The starting design is a 114-residue nanobody (VHH) that sits against a bacterial PPC domain-containing protein with all three CDR loops engaged. Nothing here has been assayed: structures and binding effects alike are model predictions.

Target: MLNYEFKKIKDTYILRLNKGAEIIQSIKDFCNENNIKTGTVQGIGAVNSATFGFFNPENKKYQERTFSDPREITSLLGNITTKNGEIYLHLHMNTSGADYNTIGGHLISATISLTGEIFITQIDTAIERFHDENTGLNLFKF

Starting design: QVQLVESGGGLVQAEGSLRLSCLVSGDLLRLYSTGWYRQAPGKQREFVARINTRGKTDYADSVRGRFTISKDNSKKTLYLQMGSLQPEDTAVYYCRLEVSWSYWGQGTQVTVSS

In silico complex, binder last:
């Protein structure tokens, strides 16, 4: 079973991620299969498992938390670039559960429970990432 | 908590072989690029080998042809097969998982005697 189906119009791809698809793997596979090295990601949908991260800039350490209840994706936003010539996704996601509380962060992994509705816009340029020792982050290289 | 646990280090004679393992918690080995770095006393941590999610590998020139990186997603384990070991390979070896930041293991000592 395919993780996704899509339609392309000019530089824009309209994706449906199917139930059971893992978001990071699906978008990485899609970008590799369609030669998308730079672009934007936006979407909504529903998940039943999501792991979020938070990077602490003071000690350059991070923490993560996994939520396994059904949640609405209220925003999935980020970008596609490369690092060492490989697809590098930087996505943040917010979700709401049954109590309508919003929980989100840096997206580490998430599994689609119903559907994921994603637009990817390809940008015809190359943007690499480099590791910056001052911030501890992988920044855009210009 | 994401954790990386290295094992397989030890003392080995020159020209010997050793296989390092790194257990990666969760299903993250399948989703993100991983690799090995090493740090000898008084030196900066240096790149050794990397494998991406599609299986493409990359090696530092100093180890190319002697070391082989591999992984087994079902066992959640990253490997480094080290052959033709030399005293200059002596270092603490760290596995690395790269999300938007790096997860590092605590390291495993490899000591190559003459």
């Amino acid at each position: 079973m395919l993780n996704y189906e899509f339609k392309k119009i000019k530089d824009t791809y309209i994706l449906r991620l199917n139930k059971g698809a893992e978001i990071i793997q699906s978008i990485k596979d899609f970008c590799n299969e369609n030669n998308i090295k730079t672009g934007t990601v936006q979407g909504i949908g529903a998940v039943n498992s999501a792991t979020f991260g938070f990077f602490n800039p003071e000690n350059k350490k991070y923490q993560e938390r996994t939520f396994s209840d059904p949640r609405e994706i209220t925003s999935l936003l980020g970008n596609i670039t490369t690092k060492n010539g490989e697809i590098y996704l930087h996505l943040h996601m917010n979700t709401s559960g049954a109590d309508y509380n919003t929980i989100g962060g840096h997206l580490i992994s998430a599994t689609i429970s119903l559907t994921g509705e994603i637009f990817i816009t390809q940008i015809d340029t190359a943007i690499e990432r480099f590791h910056d020792e001052n911030t501890g982050l992988n920044l855009f290289k210009f | 908590q994401v954790q990386l646990v290295e094992s397989g280090g030890g003392l080995v004679q020159a020209e010997g072989s050793l296989r390092l393992s790194c257990l990666v918690s969760g299903d993250l080995l399948r989703l993100y690029s991983t690799g090995w770095y090493r740090q000898a006393p008084g030196k900066q941590r240096e790149f050794v080998a990397r494998i991406n999610t599609r299986g493409k590998t990359d090696y530092a020139d100093s180890v190319r042809g002697r070391f082989t990186i591999s992984k087994d997603n079902s066992k959640k384990t990253l490997y480094l097969q080290m052959g033709s070991l030399q005293p200059e390979d002596t270092a603490v070896y760290y596995c690395r998982l790269e999300v938007s930041w790096s997860y590092w293991g605590q390291g495993t000592q490899v000591t190559v005697s003459s």

Numbering is sequential along each chain and follows no antibody scheme. In the binder's CDR1, L28, L31 and Y32 cover a target patch that includes I24, Q25 and I108. CDR2 hydrogen-bonds and pairs charges with target E86. In CDR3, E98 forms a salt bridge with target K83, S100 hydrogen-bonds to target H106, W101 lies against target G53, F55, Y62 and H106, and Y103 rests on target Y62. Each design makes swaps in the parent, the best binder so far.

Incorporating R50->Q/V99->I is predicted to leave affinity about the same. Binder position 50 only grazes target N84 with either side chain. The larger isoleucine at 99 packs against target H106 and I108, which valine scarcely reaches, but the added contact brings no evident benefit. The starting design remains the parent.

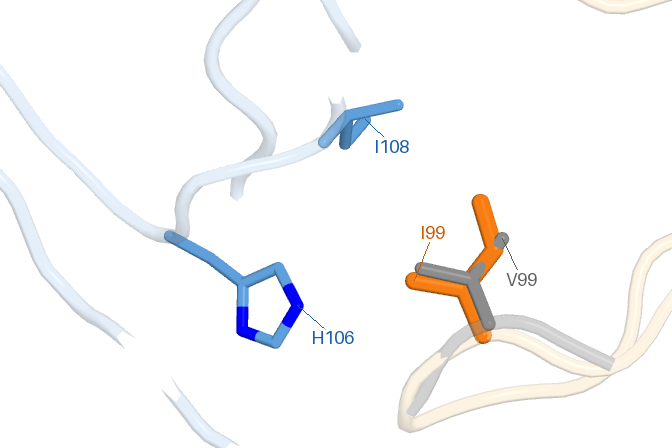
V99->I beside target H106 and I108, with the old side chain gray, the new one orange and target residues blue. Dashes in these pictures mark polar contacts in a single prediction; a bond that most other predictions lack is treated as absent in the text.

Checked in silico, R50->Y/S100->I looks like a downgrade. The design has no reliable pose, so only the old contacts offer clues. Isoleucine cannot replace the hydrogen bond from binder S100 to target H106, and its branch near the backbone may fit poorly, though the bulky tyrosine could also contribute. Neither swap is kept.

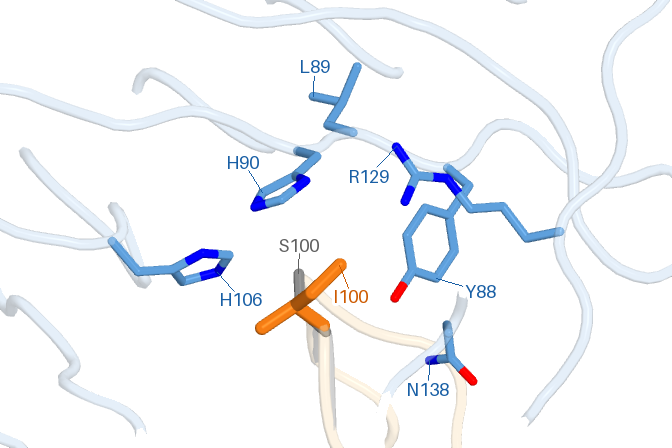
S100->I among target Y88, H90, H106 and N138.

Once E98->W/W101->N is made, the binder is expected to grip the target far more loosely than the parent does. The swaps remove both the charge that pairs with target K83 and the broad ring lying against target F55 and Y62. Either loss could be costly, and the design cannot be placed with confidence. It is set aside.

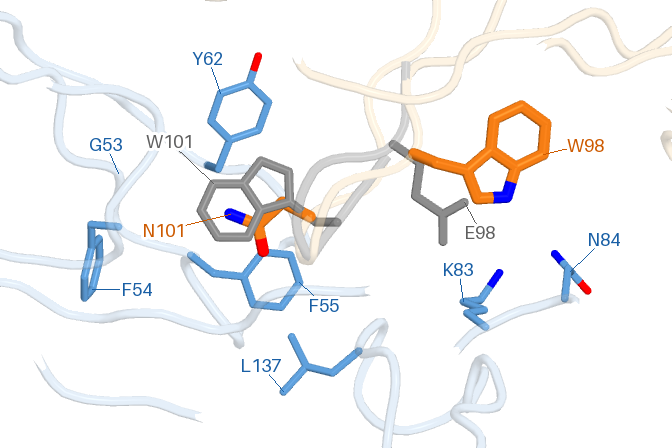
W101->N and E98->W, with the design laid onto the parent's pose, near target G53, F55, Y62 and K83.

Following S100->H, the binder is predicted to bind more tightly. Serine offers a hydrogen bond to target H106. Histidine instead packs against target H90, H106 and L137 and hydrogen-bonds to target Y88, while its backbone stays tied to target N138. The ring probably suits this aromatic, partly polar site because it fills more space and can still hydrogen-bond. This design becomes the parent.

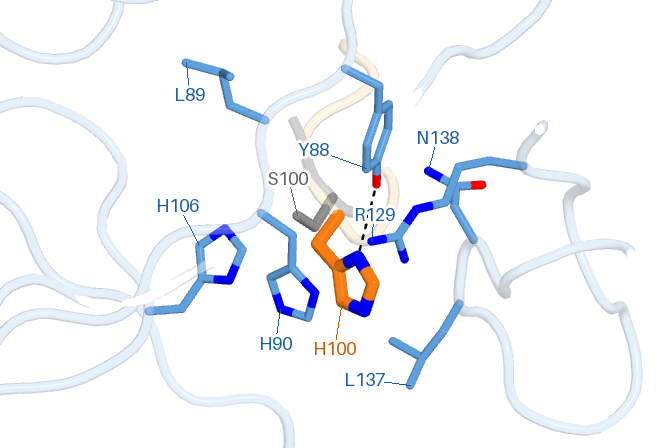
S100->H among target Y88, H90, H106, L137 and N138.

L31->V/Y103->W leaves the modelled hold on the target much looser than the parent's. In the parent, L31 lies along target E22 and Q25, and Y103 packs against target Y62 and hydrogen-bonds to target E64. Valine has less reach, and tryptophan is bulkier and lacks the hydroxyl, but without a trustworthy pose the cause stays open. Both swaps are dropped.

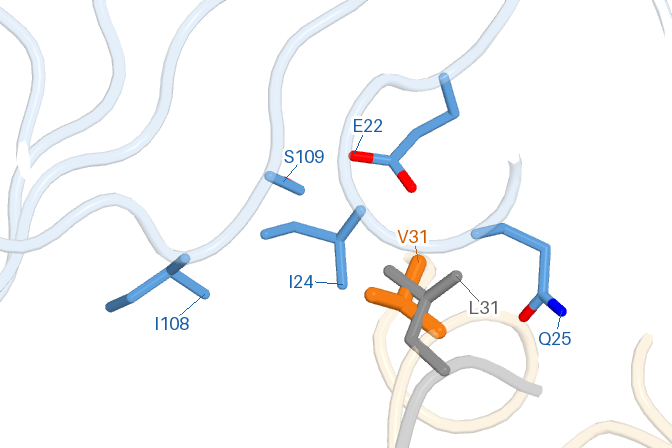
L31->V beside target E22, I24 and Q25.

By prediction, N52->F/R96->G makes the binder bind much as before. Phenylalanine gives up a hydrogen bond to target E86 and packs against target N84 and E86, possibly an even trade. Binder R96 only brushes target H131 in this parent, so little contact is lost with glycine. The parent is unchanged.

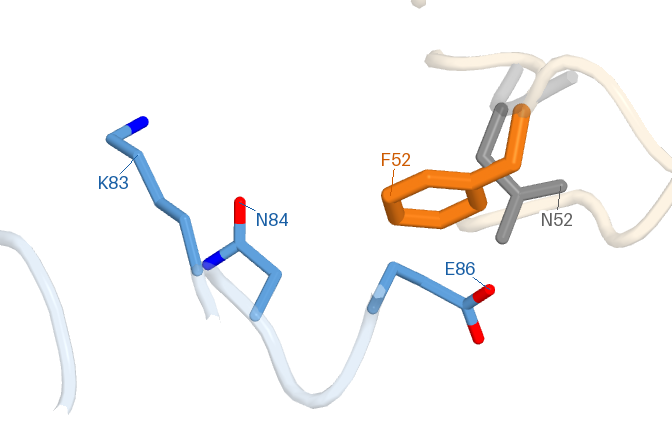
N52->F next to target K83, N84 and E86.

Incorporating N52->Q/S102->H is expected to boost affinity. Glutamine, a methylene longer, hydrogen-bonds to the backbone of target N84 where asparagine bonds to target E86, and binder T53 now takes up hydrogen bonding to E86. At 102, a serine that hardly meets target Y62 becomes a histidine resting on target H131. Either swap may supply the gain, and both pass into the new parent.

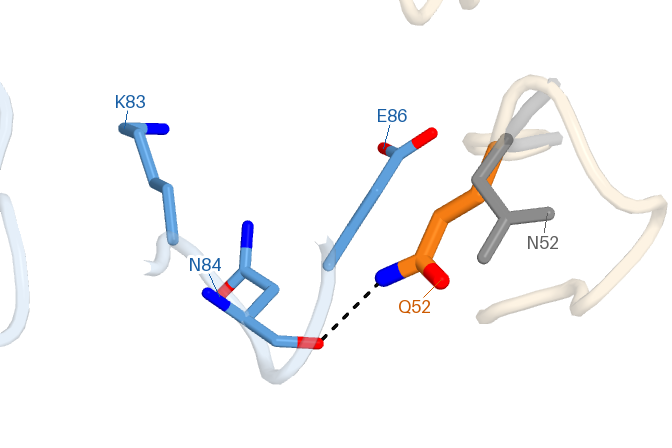
N52->Q next to target K83, N84 and E86.

In silico, R54->H/Y103->G looks like a large downgrade. Binder R54 leans on target N32, whereas histidine finds no lasting contact. Glycine at 103 loses the packing against target Y62 and the hydrogen bond to target E64, and merely skims target K60. Packing against target I24, Q25 and K83 also falls away, suggesting a wider shift that new contacts from binder S33 and R50 do not offset. The parent stays.

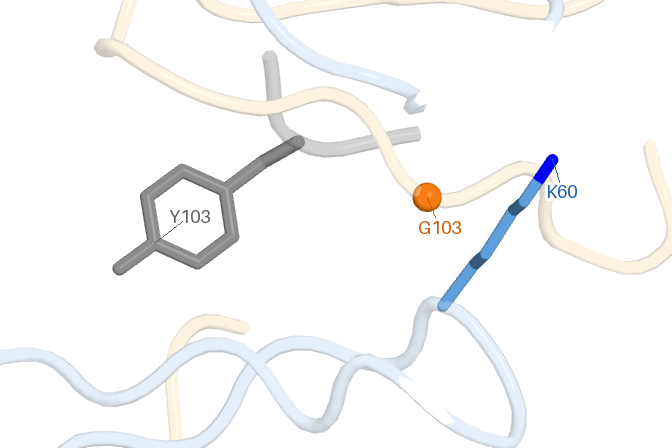
Y103->G near target K60, with the parent laid onto the new pose.

Once L31->H/Y103->H is made, the computed grip is far looser than the parent's. Histidine at 31 keeps contact with target E22 and K28 but loses leucine's packing against target I24 and Q25. At 103 it hardly reaches target Y62 and no longer bonds to target E64. The polar ring appears to cover both patches poorly, and the design is discarded.

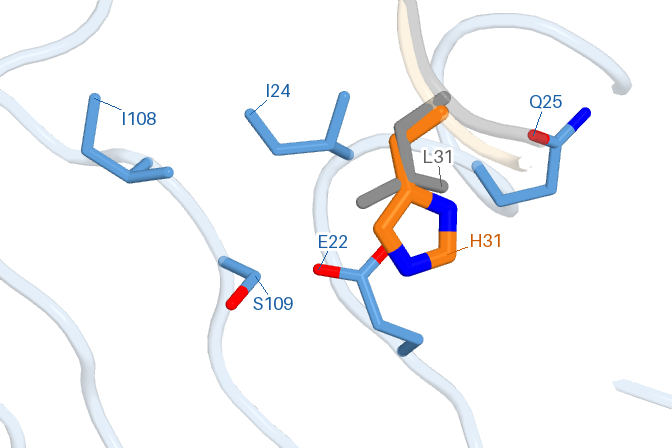
L31->H beside target E22, I24 and Q25.

Following Q52->N/V99->I, the binder is predicted to bind less tightly. Asparagine lets go of the target N84 backbone and returns to bonding with target E86. Isoleucine gains packing against target I108 but loses a backbone hydrogen bond to target N138. Since V99->I was part of a neutral design earlier, suspicion leans toward position 52, although that design had a different parent. The binder keeps Q52 and V99.

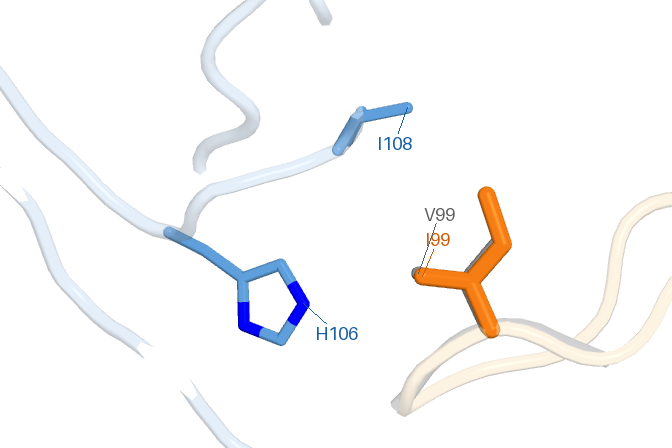
V99->I beside target H106 and I108.

V99->I/H100->L leaves the predicted hold looser than the parent's. Leucine preserves much of histidine's packing, against target H90, H106 and L137, but its side chain cannot hydrogen-bond to target Y88. Isoleucine adds contact with target H106 and I108, and binder R96 comes close to the like-charged target K83. This hints that the site rewards polarity as well as bulk, though neither swap is isolated. The parent is retained.

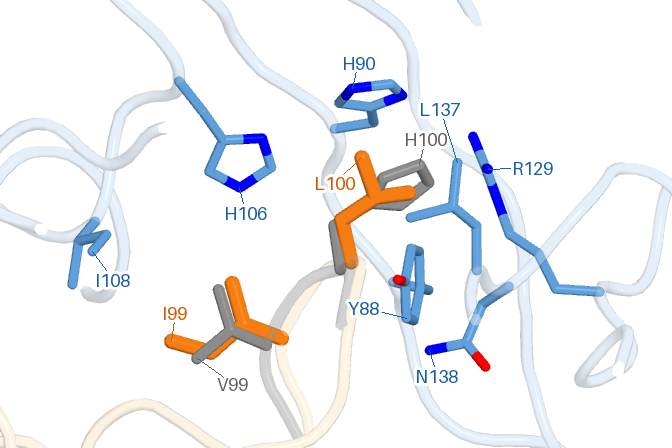
H100->L and V99->I among target Y88, H90, H106, I108 and N138.

In the model, Q52->R/Y103->V makes the binder bind worse. Arginine keeps the hydrogen bond to the target N84 backbone and packs against target N84 and E86. Valine still touches target Y62 but cannot hydrogen-bond to target E64. That is the most visible loss, although the new charge at 52 may also matter. Neither swap is carried forward.

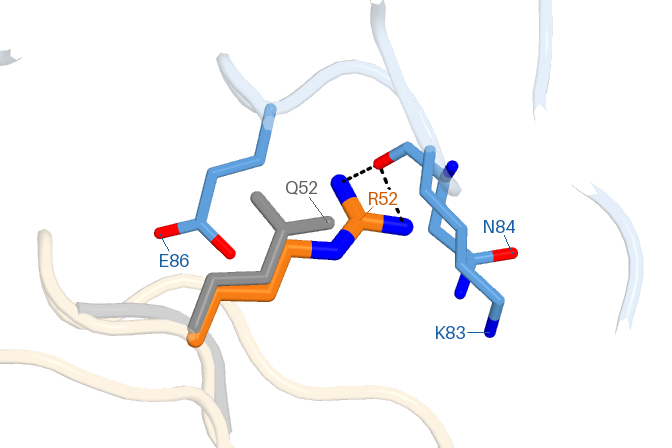
Q52->R next to target K83, N84 and E86.

Incorporating S33->D is predicted to reduce affinity. Binder S33 sits at the very edge of contact with target E86. Aspartate makes no stable contact, and binder T53 loses its backbone hydrogen bond to that glutamate. Repulsion between neighbouring carboxylates is the likely cause, so even a marginal position can matter when its charge changes. The serine stays.

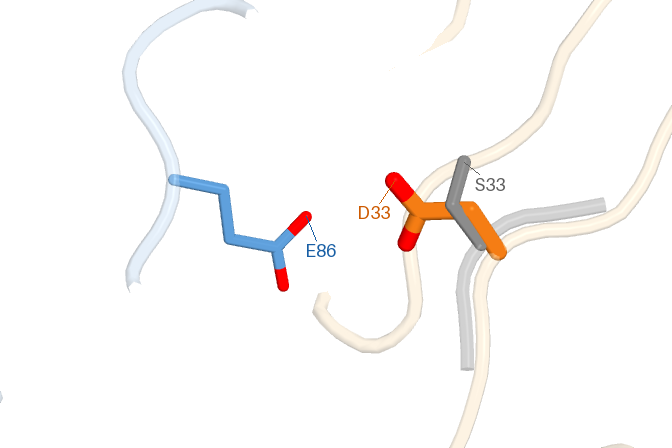
S33->D near target E86.

Checked computationally, V99->P/H100->S looks like a severe downgrade. Proline has no backbone NH and restricts the loop, and position 99 loses its hydrogen bond to target N138. Serine bonds to target H106 but gives up histidine's packing against target H90 and L137. The earlier single swap at 100 suggests that serine accounts for part of the drop, and proline may add to it. The parent stands.

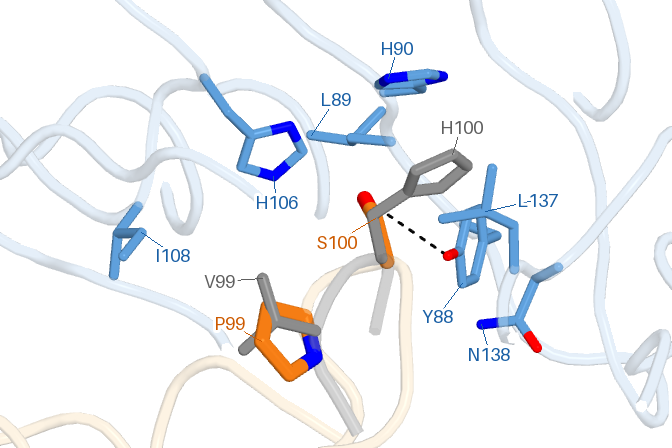
H100->S and V99->P among target Y88, H90, H106, L137 and N138.

Once E98->D/Y103->R is made, the binder is expected to grip the target more tightly than the parent does. The shorter aspartate retains the salt bridge to target K83 and adds a hydrogen bond to target N138. Arginine lies against target Y62 as tyrosine does, and turns the hydrogen bond with target E64 into a salt bridge. Nearby, the backbone of binder V99 switches from target Y88 and N138 to target H106. Both swaps plausibly help, and together they form the new parent.

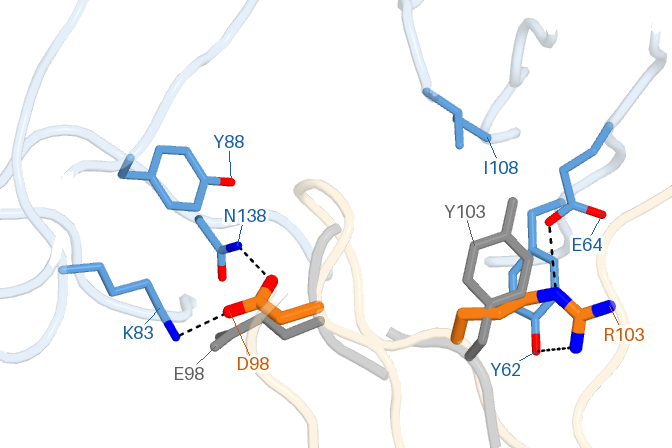
Y103->R and E98->D with target Y62, E64, K83 and N138.

Following Y32->D/H102->N, predicted binding is far weaker. In the parent, Y32 packs against target I108 and hydrogen-bonds to its backbone, while H102 rests on target H131. No dependable pose emerges after the swaps. Replacing both rings with short polar groups probably sacrifices that packing and puts a charge beside a hydrophobic residue. The design is not kept.

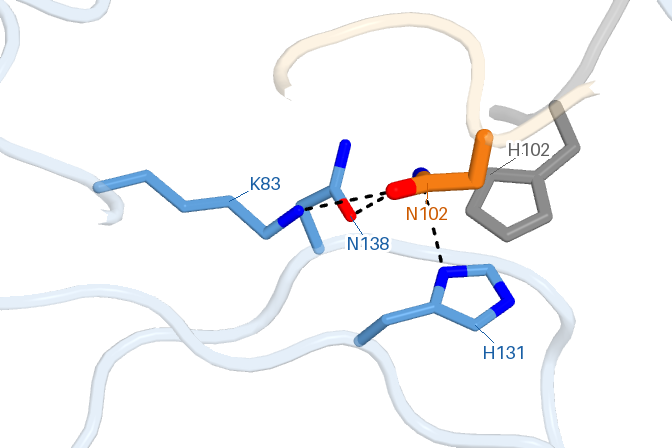
H102->N near target K83, H131 and N138.

Y32->F/T53->P leaves the computed hold much looser than the parent's. The pose is uncertain, so the explanation rests on chemistry. Phenylalanine lacks the hydroxyl that bonds to the target I108 backbone, and proline has neither the hydroxyl nor the backbone NH that threonine offers target E86. Either could account for the drop, and the binder keeps Y32 and T53.

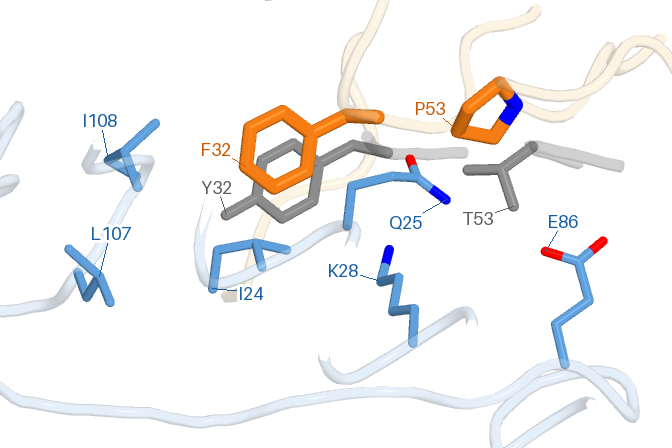
Y32->F and T53->P with target I24, K28, E86 and I108.

By prediction, Q52->R/R54->L makes the binder bind worse. Arginine at 52 again holds the target N84 backbone, with no salt bridge to nearby target E86. Leucine loses the hydrogen bond and packing that binder R54 makes with target N32. That loss is a plausible cause, but Q52->R has now appeared in two designs predicted to be weaker and may share the blame. The parent is kept.

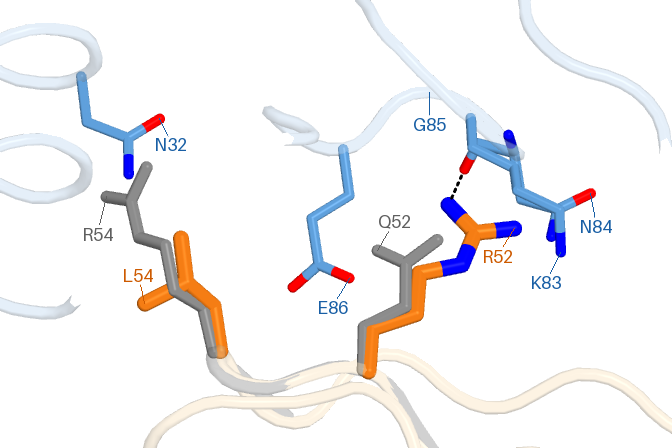
Q52->R and R54->L with target N32, K83, N84 and E86.

The best design overall carries N52->Q/E98->D/S100->H/S102->H/Y103->R. It is predicted to bind far better than the starting design, and its interface is modelled with confidence.

Final design: QVQLVESGGGLVQAEGSLRLSCLVSGDLLRLYSTGWYRQAPGKQREFVARIQTRGKTDYADSVRGRFTISKDNSKKTLYLQMGSLQPEDTAVYYCRLDVHWHRWGQGTQVTVSS

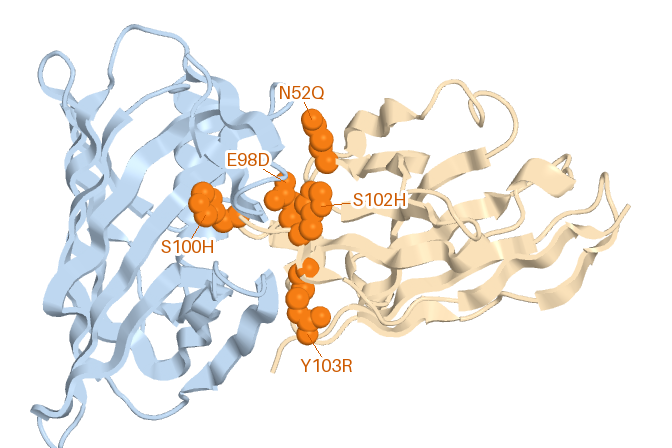
The whole final complex, with the target pale blue, the binder pale orange and side chains that differ from the start as orange spheres.

Against this target, the predictions favor a CDR3 with rings in the middle and complementary charges at either end. Binder position 100 does best with histidine, which packs against target H90 and H106 while hydrogen-bonding to target Y88, and this is the only gain traced to a single swap. Beside it, W101 supplies a broad aromatic face for target F55 and Y62, and H102 reaches target H131. The favored flanks are a short acid at 98 for target K83 and a long basic side chain at 103 that covers target Y62 and pairs with target E64.

In CDR1, the favored design keeps leucines at 28 and 31 and tyrosine at 32, giving hydrophobic cover around target I24 and I108 and a hydroxyl for the target backbone. In CDR2 it uses hydrogen-bonding side chains: Q52 for target N84, T53 for target E86 and R54 for target N32.

The predictions argue against an acid at binder position 33, close to target E86. With less certainty, because the swaps come in pairs, they also disfavor proline at 53 or 99, aliphatic side chains at 100, arginine at 52, replacing L31, Y32, R54 or W101, and any residue at 103 that gives up target E64. Extra hydrophobic contact, as with isoleucine at 99, shows no predicted benefit in any design that includes it.